Scientist: The target is a nuclear transport factor 2 family protein from Pseudomonadota. Its site combines a helix, several strands and nearby loops, and our binder is a 65-residue minibinder.

Target sequence: MRTTAIVVLALAMLASGKARAEDVDKAACVPSTETSRELVRSFYTKALVDKQVRPAFEQYVAPDFVEHKPDIPGGNRDAVMDFLEGIVKDVPEARWEILRTVADNDLVFVHVRFVPATGAPAYALADLFRVDECKIVEHWDVVEPPREGQPNPNSRF

Starting binder: MTVIEVVFELLSLLPKEDGMSAEEVVEFMKENGLSKKEIKFASSLIVLGNGGVNSDELKDEVDKL

A model of the two together, with the target as the first chain:
């Protein structure tokens, strides 16, 4: 009876722990500078650094997401996923390196070095995200393509 | 030109040309000797770079190759 009661309580605590973990996760999703930064960094890492585009969008990006990148017709979540999956497929050596993240409440800036292949010159990416209700809801970017030489001895990174 | 040099050239041209159609972008790549694989590679990098081309139309033209 004593040992059986302990085992039952442990199983109940595990079930309660799962439900409590979900409750803690919902509470941890309260919008703030730090939670917004963590959300966007986690998304960016999963989608682009780790090249798991579709799972990352399904996990982190709202269905009514708005894309502002000028060359993406429709400016919607599916269009961006298709584009990024295309990069992963057609640029198999592509590397995204997150250099800096800066957040202010619901806005997150990500500074990125993108290299299309080993030894290729880098793109400088500036990605701005908006977060709402613990989802990414909006994105803009500015991109500086590679260039040859520069008078400034400091790199763009 | 190498594939990267073609990408650089297109990224400098597209903003100044009142937009090139996807068909014109792909023809430029073919005229510079890029293979189908290189055209797919370059096309992705042009859209990444905000070159000024409709990504769906570019994908459609590339798929015809």
């Amino acid at each position: 009876m004593r040992t059986t009661a302990i085992v039952v309580l442990a199983l109940a605590m595990l079930a309660s722990g799962k439900a409590r973990a979900e409750d803690v996760d919902k509470a941890a999703c309260v919008p703030s500078t730090e939670t917004s930064r963590e959300l966007v960094r986690s998304f960016y890492t999963k989608a682009l650094v780790d090249k798991q585009v579709r799972p990352a969008f399904e996990q982190y990006v709202a269905p009514d997401f708005v894309e502002h990148k000028p060359d993406i017709p429709g400016g919607n979540r599916d269009a961006v996923m298709d584009f990024l999956e295309g990069i992963v497929k057609d640029v198999p050596e592509a590397r995204w390196e997150i250099l800096r993240t800066v957040a202010d409440n619901d806005l997150v800036f990500v500074h990125v070095r993108f290299v299309p292949a080993t030894g290729a010159p880098a793109y400088a990416l500036a990605d701005l995200f908006r977060v709402d209700e613990c989802k990414i809801v909006e994105h803009w970017d500015v991109v500086e393509p590679p260039r040859e030489g520069q008078p400034n001895p400091n790199s763009r990174f | 030109m190498t594939v990267i040099e073609v990408v650089f050239e297109l990224l400098s041209l597209l903003p100044k040309e009142d937009g090139m159609s996807a068909e014109e972008v792909v023809e430029f790549m073919k005229e510079n000797g890029l293979s189908k694989k290189e055209i797919k590679f370059a096309s992705s990098l042009i859209v990444l770079g905000n070159g000024g081309v409709n990504s769906d139309e570019l994908k459609d033209e590339v798929d015809k190759l």

How do they meet?

Colleague: All structures and binding effects here are model predictions, not experimental findings. The binder's helix 3 lies against the target's F83, I87, V91 and F114. The following loop and helix 4 hydrogen-bond to the target's K69, D71 and D141, while helix 1 reaches its P121, Y123, P145 and P146.

Scientist: Taking that as the parent sequence, what does F8V/S55K do?

Colleague: Predicted affinity is much lower. In the parent, the binder's F8 in helix 1 rests on the target's P146, and S55 in helix 4 hydrogen-bonds to D71. The new design has no reliable pose, so its contacts cannot explain the loss.

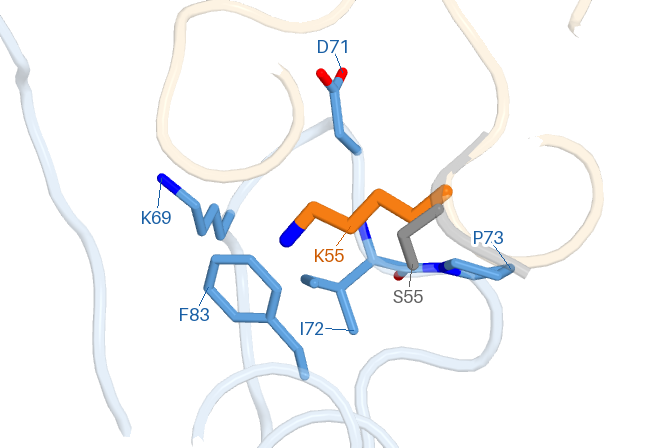
S55K, overlaid on the earlier design's pose near target K69, D71 and F83, with the old side chain gray, the new one orange and target residues blue. Dashes in these pictures mark polar contacts in a single prediction; the text goes by what most predictions agree on, which may be fewer bonds.

Scientist: And F41Q/S55Y?

Colleague: This design has higher predicted affinity and becomes the parent sequence. In helix 3, Q41 keeps phenylalanine's contact with the target's V91 and adds a hydrogen bond to D90's backbone. Y55 gives up serine's side-chain bond to D71, keeps the backbone one and reaches F83. Either the polar bond or the aromatic packing could help.

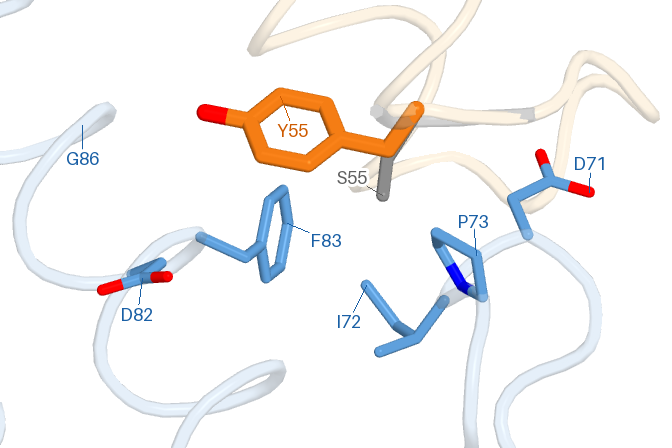
S55Y beside target D71, I72, D82 and F83.

Scientist: What about L45F/I46V, in helix 3?

Colleague: Predicted affinity falls sharply. F45 meets the same target residues as leucine, V91, F114, P116 and Y123, and position 46 only grazes D71 either way. However, the binder's S44 and L48 lose the target's I87, so the bulkier ring may unseat the helix.

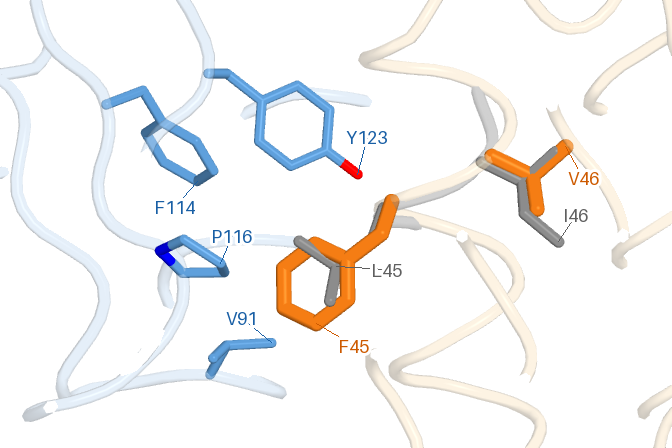
L45F/I46V near target V91, F114, P116 and Y123.

Scientist: How does S44N/N54D fare?

Colleague: Predicted affinity is essentially unchanged, so the parent stays. In helix 3, N44 keeps serine's contact with the target's I87 and adds hydrogen bonds to D90 and G86's backbone. Loop residue 54 touches P73 as before. Extra hydrogen bonds may merely replace those made with water.

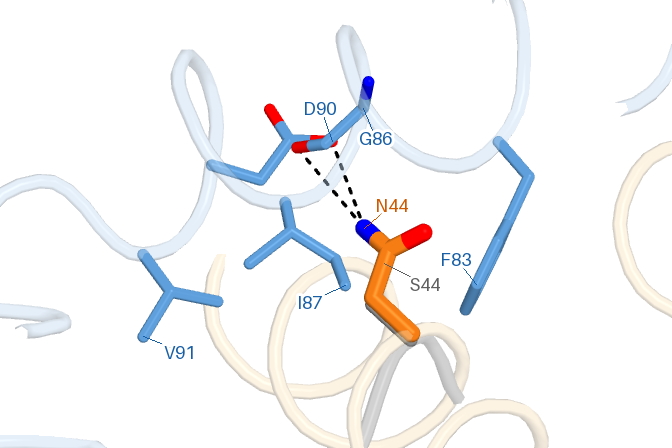
S44N beside target G86, I87 and D90.

Scientist: What happens with L11K/S44Y?

Colleague: Predicted affinity rises, making this the parent sequence. In helix 1, K11 touches the target's P145 as leucine does. Where serine meets only I87, Y44 spreads across F83, G86, I87, D90 and V91 and hydrogen-bonds to D90. That broad cover plausibly outweighs contacts lost by the binder's L45 and L48, though the substitutions aren't separated.

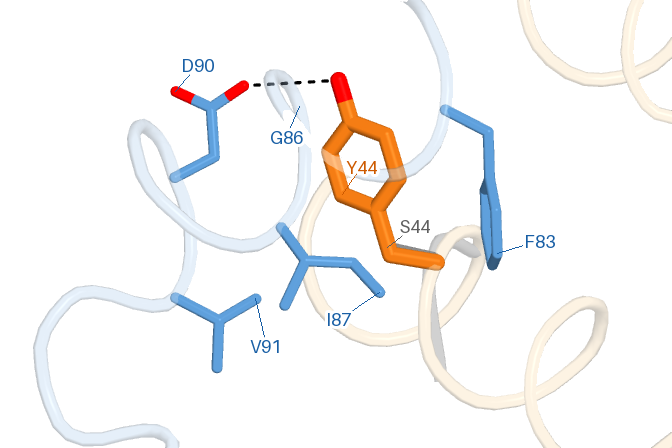
S44Y beside target F83, G86, I87, D90 and V91.

Scientist: And Y44R/V47I?

Colleague: The predicted affinity is far lower. R44 forms a salt bridge with the target's D90 but loses F83. In helix 3, I47 keeps valine's contacts with K69 and F83 and adds D71, which the binder's V53 no longer rests against. A flexible charged chain may replace the ring poorly, or isoleucine may crowd the loop.

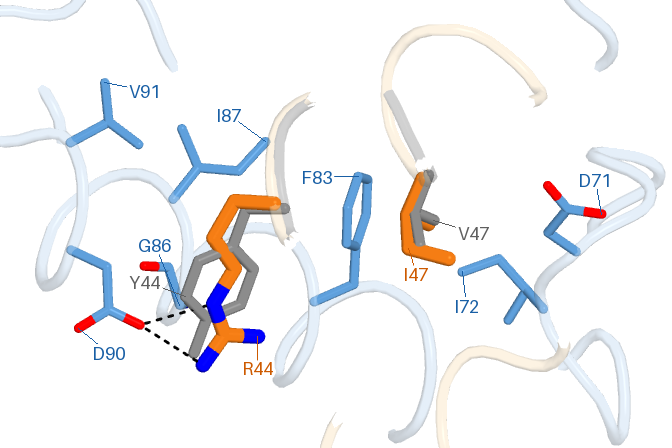
Y44R/V47I near target D71, F83, I87 and D90.

Scientist: What does Y44H/V47Q give?

Colleague: Lower predicted affinity. H44 hydrogen-bonds to the target's G86 and D90 but misses F83 and V91. Q47 adds a bond to D71's backbone, while the binder's V53 loses its hold on D71. The smaller ring or the disturbed loop could be responsible.

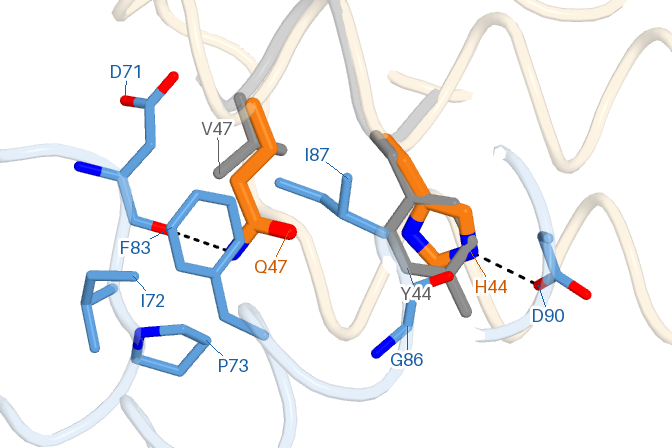
Y44H/V47Q near target D71, F83, G86 and D90.

Scientist: How about F8Y/G52S?

Colleague: Predicted affinity drops. Y8 settles against the target's P146 and R147, which phenylalanine only brushes in this parent. Loop residue S52 keeps glycine's backbone bond to D71, but the binder's Y55 loses I72. Glycine allows backbone angles that other residues resist, so serine may strain the loop.

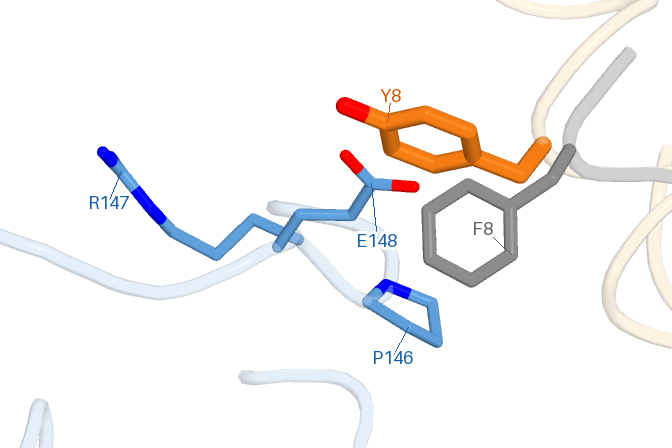
F8Y beside target P146, R147 and E148.

Scientist: And K11L/G49S?

Colleague: Here predicted affinity is higher, and both substitutions enter the parent sequence. The restored L11 still touches the target's P145. In helix 3, S49 skims Y123, V143 and P145 as glycine does, and now K69 too, while the binder's L48 loses F83 and Y123. These contacts don't explain the gain. Leucine may suit the nonpolar proline better, or serine may steady the helix.

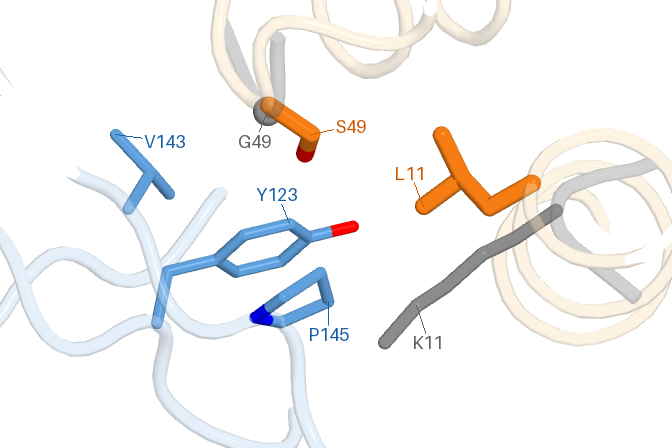
K11L/G49S near target Y123, V143 and P145.

Scientist: What comes of Q41M/Y44H?

Colleague: Predicted affinity stays about level, and the parent is kept. M41 touches the target's V91 but cannot make glutamine's bond to D90. This time H44 covers the same residues as tyrosine and adds a bond to G86's backbone. Histidine thus seems workable, which casts suspicion on V47Q in the earlier pairing, though the backgrounds differ.

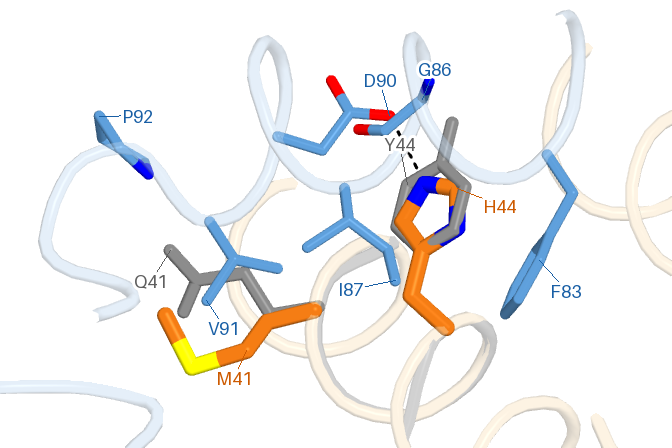
Q41M/Y44H near target F83, G86, D90 and V91.

Scientist: What about V53R/D56I?

Colleague: They bring a large fall in predicted affinity. In the loop, R53 keeps the backbone bond to the target's D71 but loses valine's packing there, and forms no salt bridge. In helix 4, I56 touches P73 as aspartate does. These modest changes leave the size of the fall unexplained.

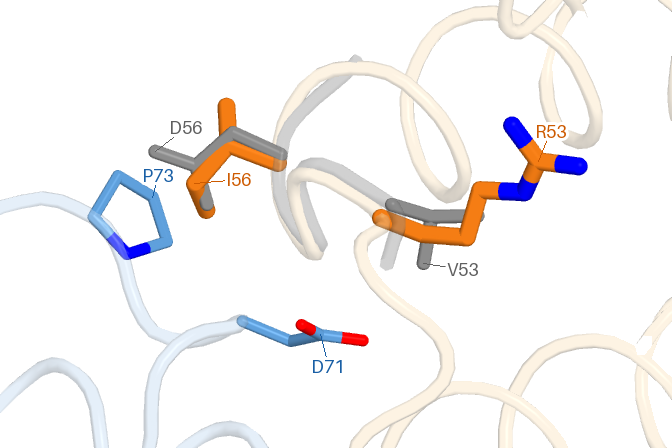
V53R/D56I beside target D71 and P73.

Scientist: And L48Q/G51K?

Colleague: Predicted affinity is lower. In helix 3, Q48 keeps leucine's contacts with the target's K69 and F114 and adds F83 and Y123, but a polar amide probably sits poorly among those rings. Loop residue K51 retains glycine's backbone bond to D71, while the binder's V47 loses its bond to K69.

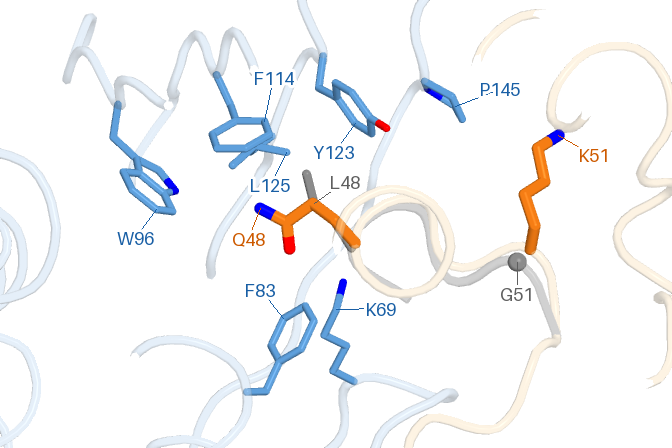
L48Q/G51K near target K69, F83, F114 and Y123.

Scientist: What if the pair is L48Q/G52V?

Colleague: Then predicted affinity is much lower than the parent's. Q48 again meets the target's K69 and F114, now with I87. V52 keeps the D71 backbone bond and adds P70, yet its branched side chain may distort the loop. Both L48Q designs also replace a glycine, so the causes remain entangled.

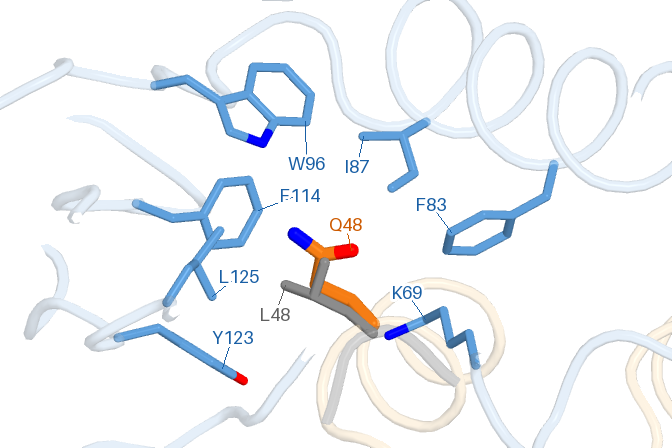
L48Q beside target K69, I87, F114 and Y123.

Scientist: How does V7M/Y44N compare?

Colleague: Predicted affinity declines steeply. In helix 1, position 7 only grazes the target's Y123 with either residue. N44 keeps I87 and the D90 hydrogen bond but gives up F83, G86 and V91, and the binder's Q41 loses its bond to D90. Since asparagine earlier looks no better than serine, losing the ring is the likelier cause.

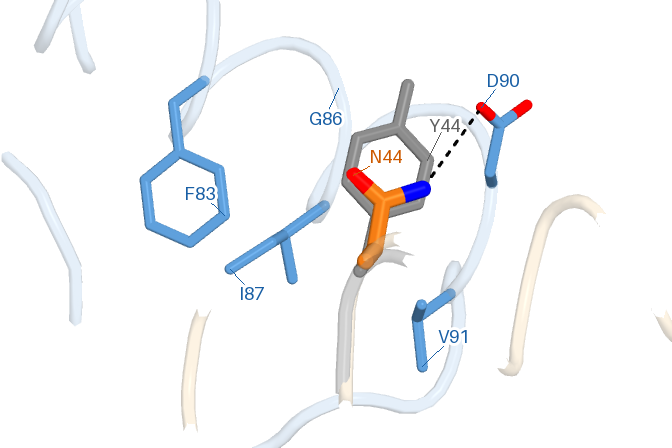
Y44N beside target F83, I87, D90 and V91.

Scientist: And F8T/Y55N?

Colleague: There is little change in predicted affinity, so the parent stands. T8 loses phenylalanine's faint contact with the target's P146. N55 keeps the D71 backbone bond and I72, but lacks the F83 contact and the D82 hydrogen bond that tyrosine makes in this parent. Neither ring appears essential here.

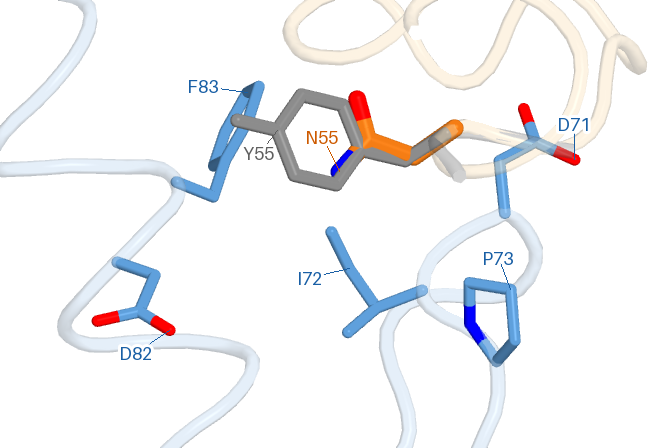
Y55N beside target D71, I72, D82 and F83.

Scientist: What does L11M/Y55E do?

Colleague: It lowers predicted affinity greatly. M11 loses leucine's contact with the target's P145. E55 keeps D71, I72 and F83 but not the D82 bond. Asparagine lacks that bond too, so repulsion from the acidic D71 and D82 seems a better explanation, although L11M may contribute.

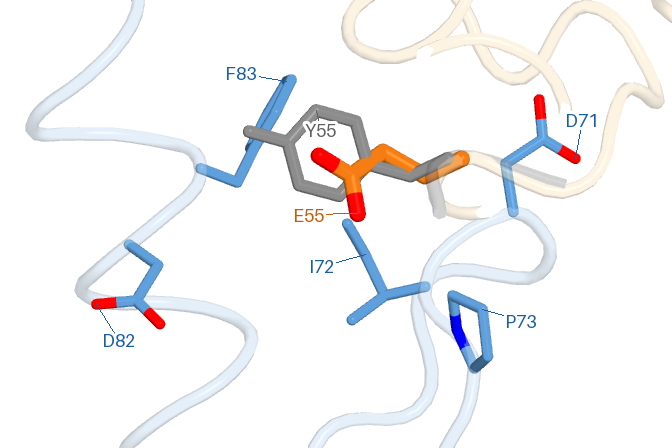
Y55E beside target D71, I72, D82 and F83.

Scientist: Which design is best overall?

Colleague: The one carrying F41Q/S44Y/G49S/S55Y. Its predicted affinity is much higher than the starting binder's, and its interface is modelled with confidence.

Final binder: MTVIEVVFELLSLLPKEDGMSAEEVVEFMKENGLSKKEIKQASYLIVLSNGGVNYDELKDEVDKL

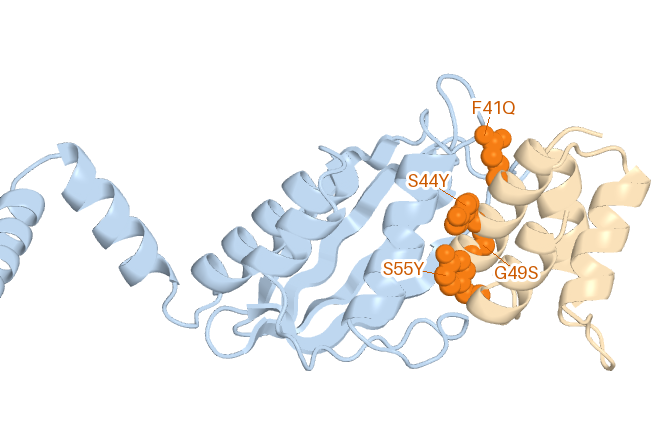
The final complex, with the target pale blue, the binder pale orange and side chains that differ from the start as orange spheres.

Scientist: So what does this target want from a binder?

Colleague: Because the substitutions come in pairs, each preference is an inference. The predictions favor a ring at binder position 44, tyrosine or perhaps histidine, covering the target's surface from F83 to V91 and hydrogen-bonding to D90. Glutamine or methionine serves at 41. They favor L45 and L48 against the target's F114, V47 against F83, and L11 against P145, with serine alongside at 49.

The binder's loop carries much of the hydrogen bonding. N50, never varied, reaches the target's K69 and D141, while G51, G52 and V53 hold D71 through their backbones. Position 55 continues that grip and suits a neutral tyrosine or asparagine.

The predictions argue against replacing those glycines or V53, adding bulk at 45, putting glutamine at 47 or 48, using arginine or a short polar side chain at 44, and placing a charge at 55.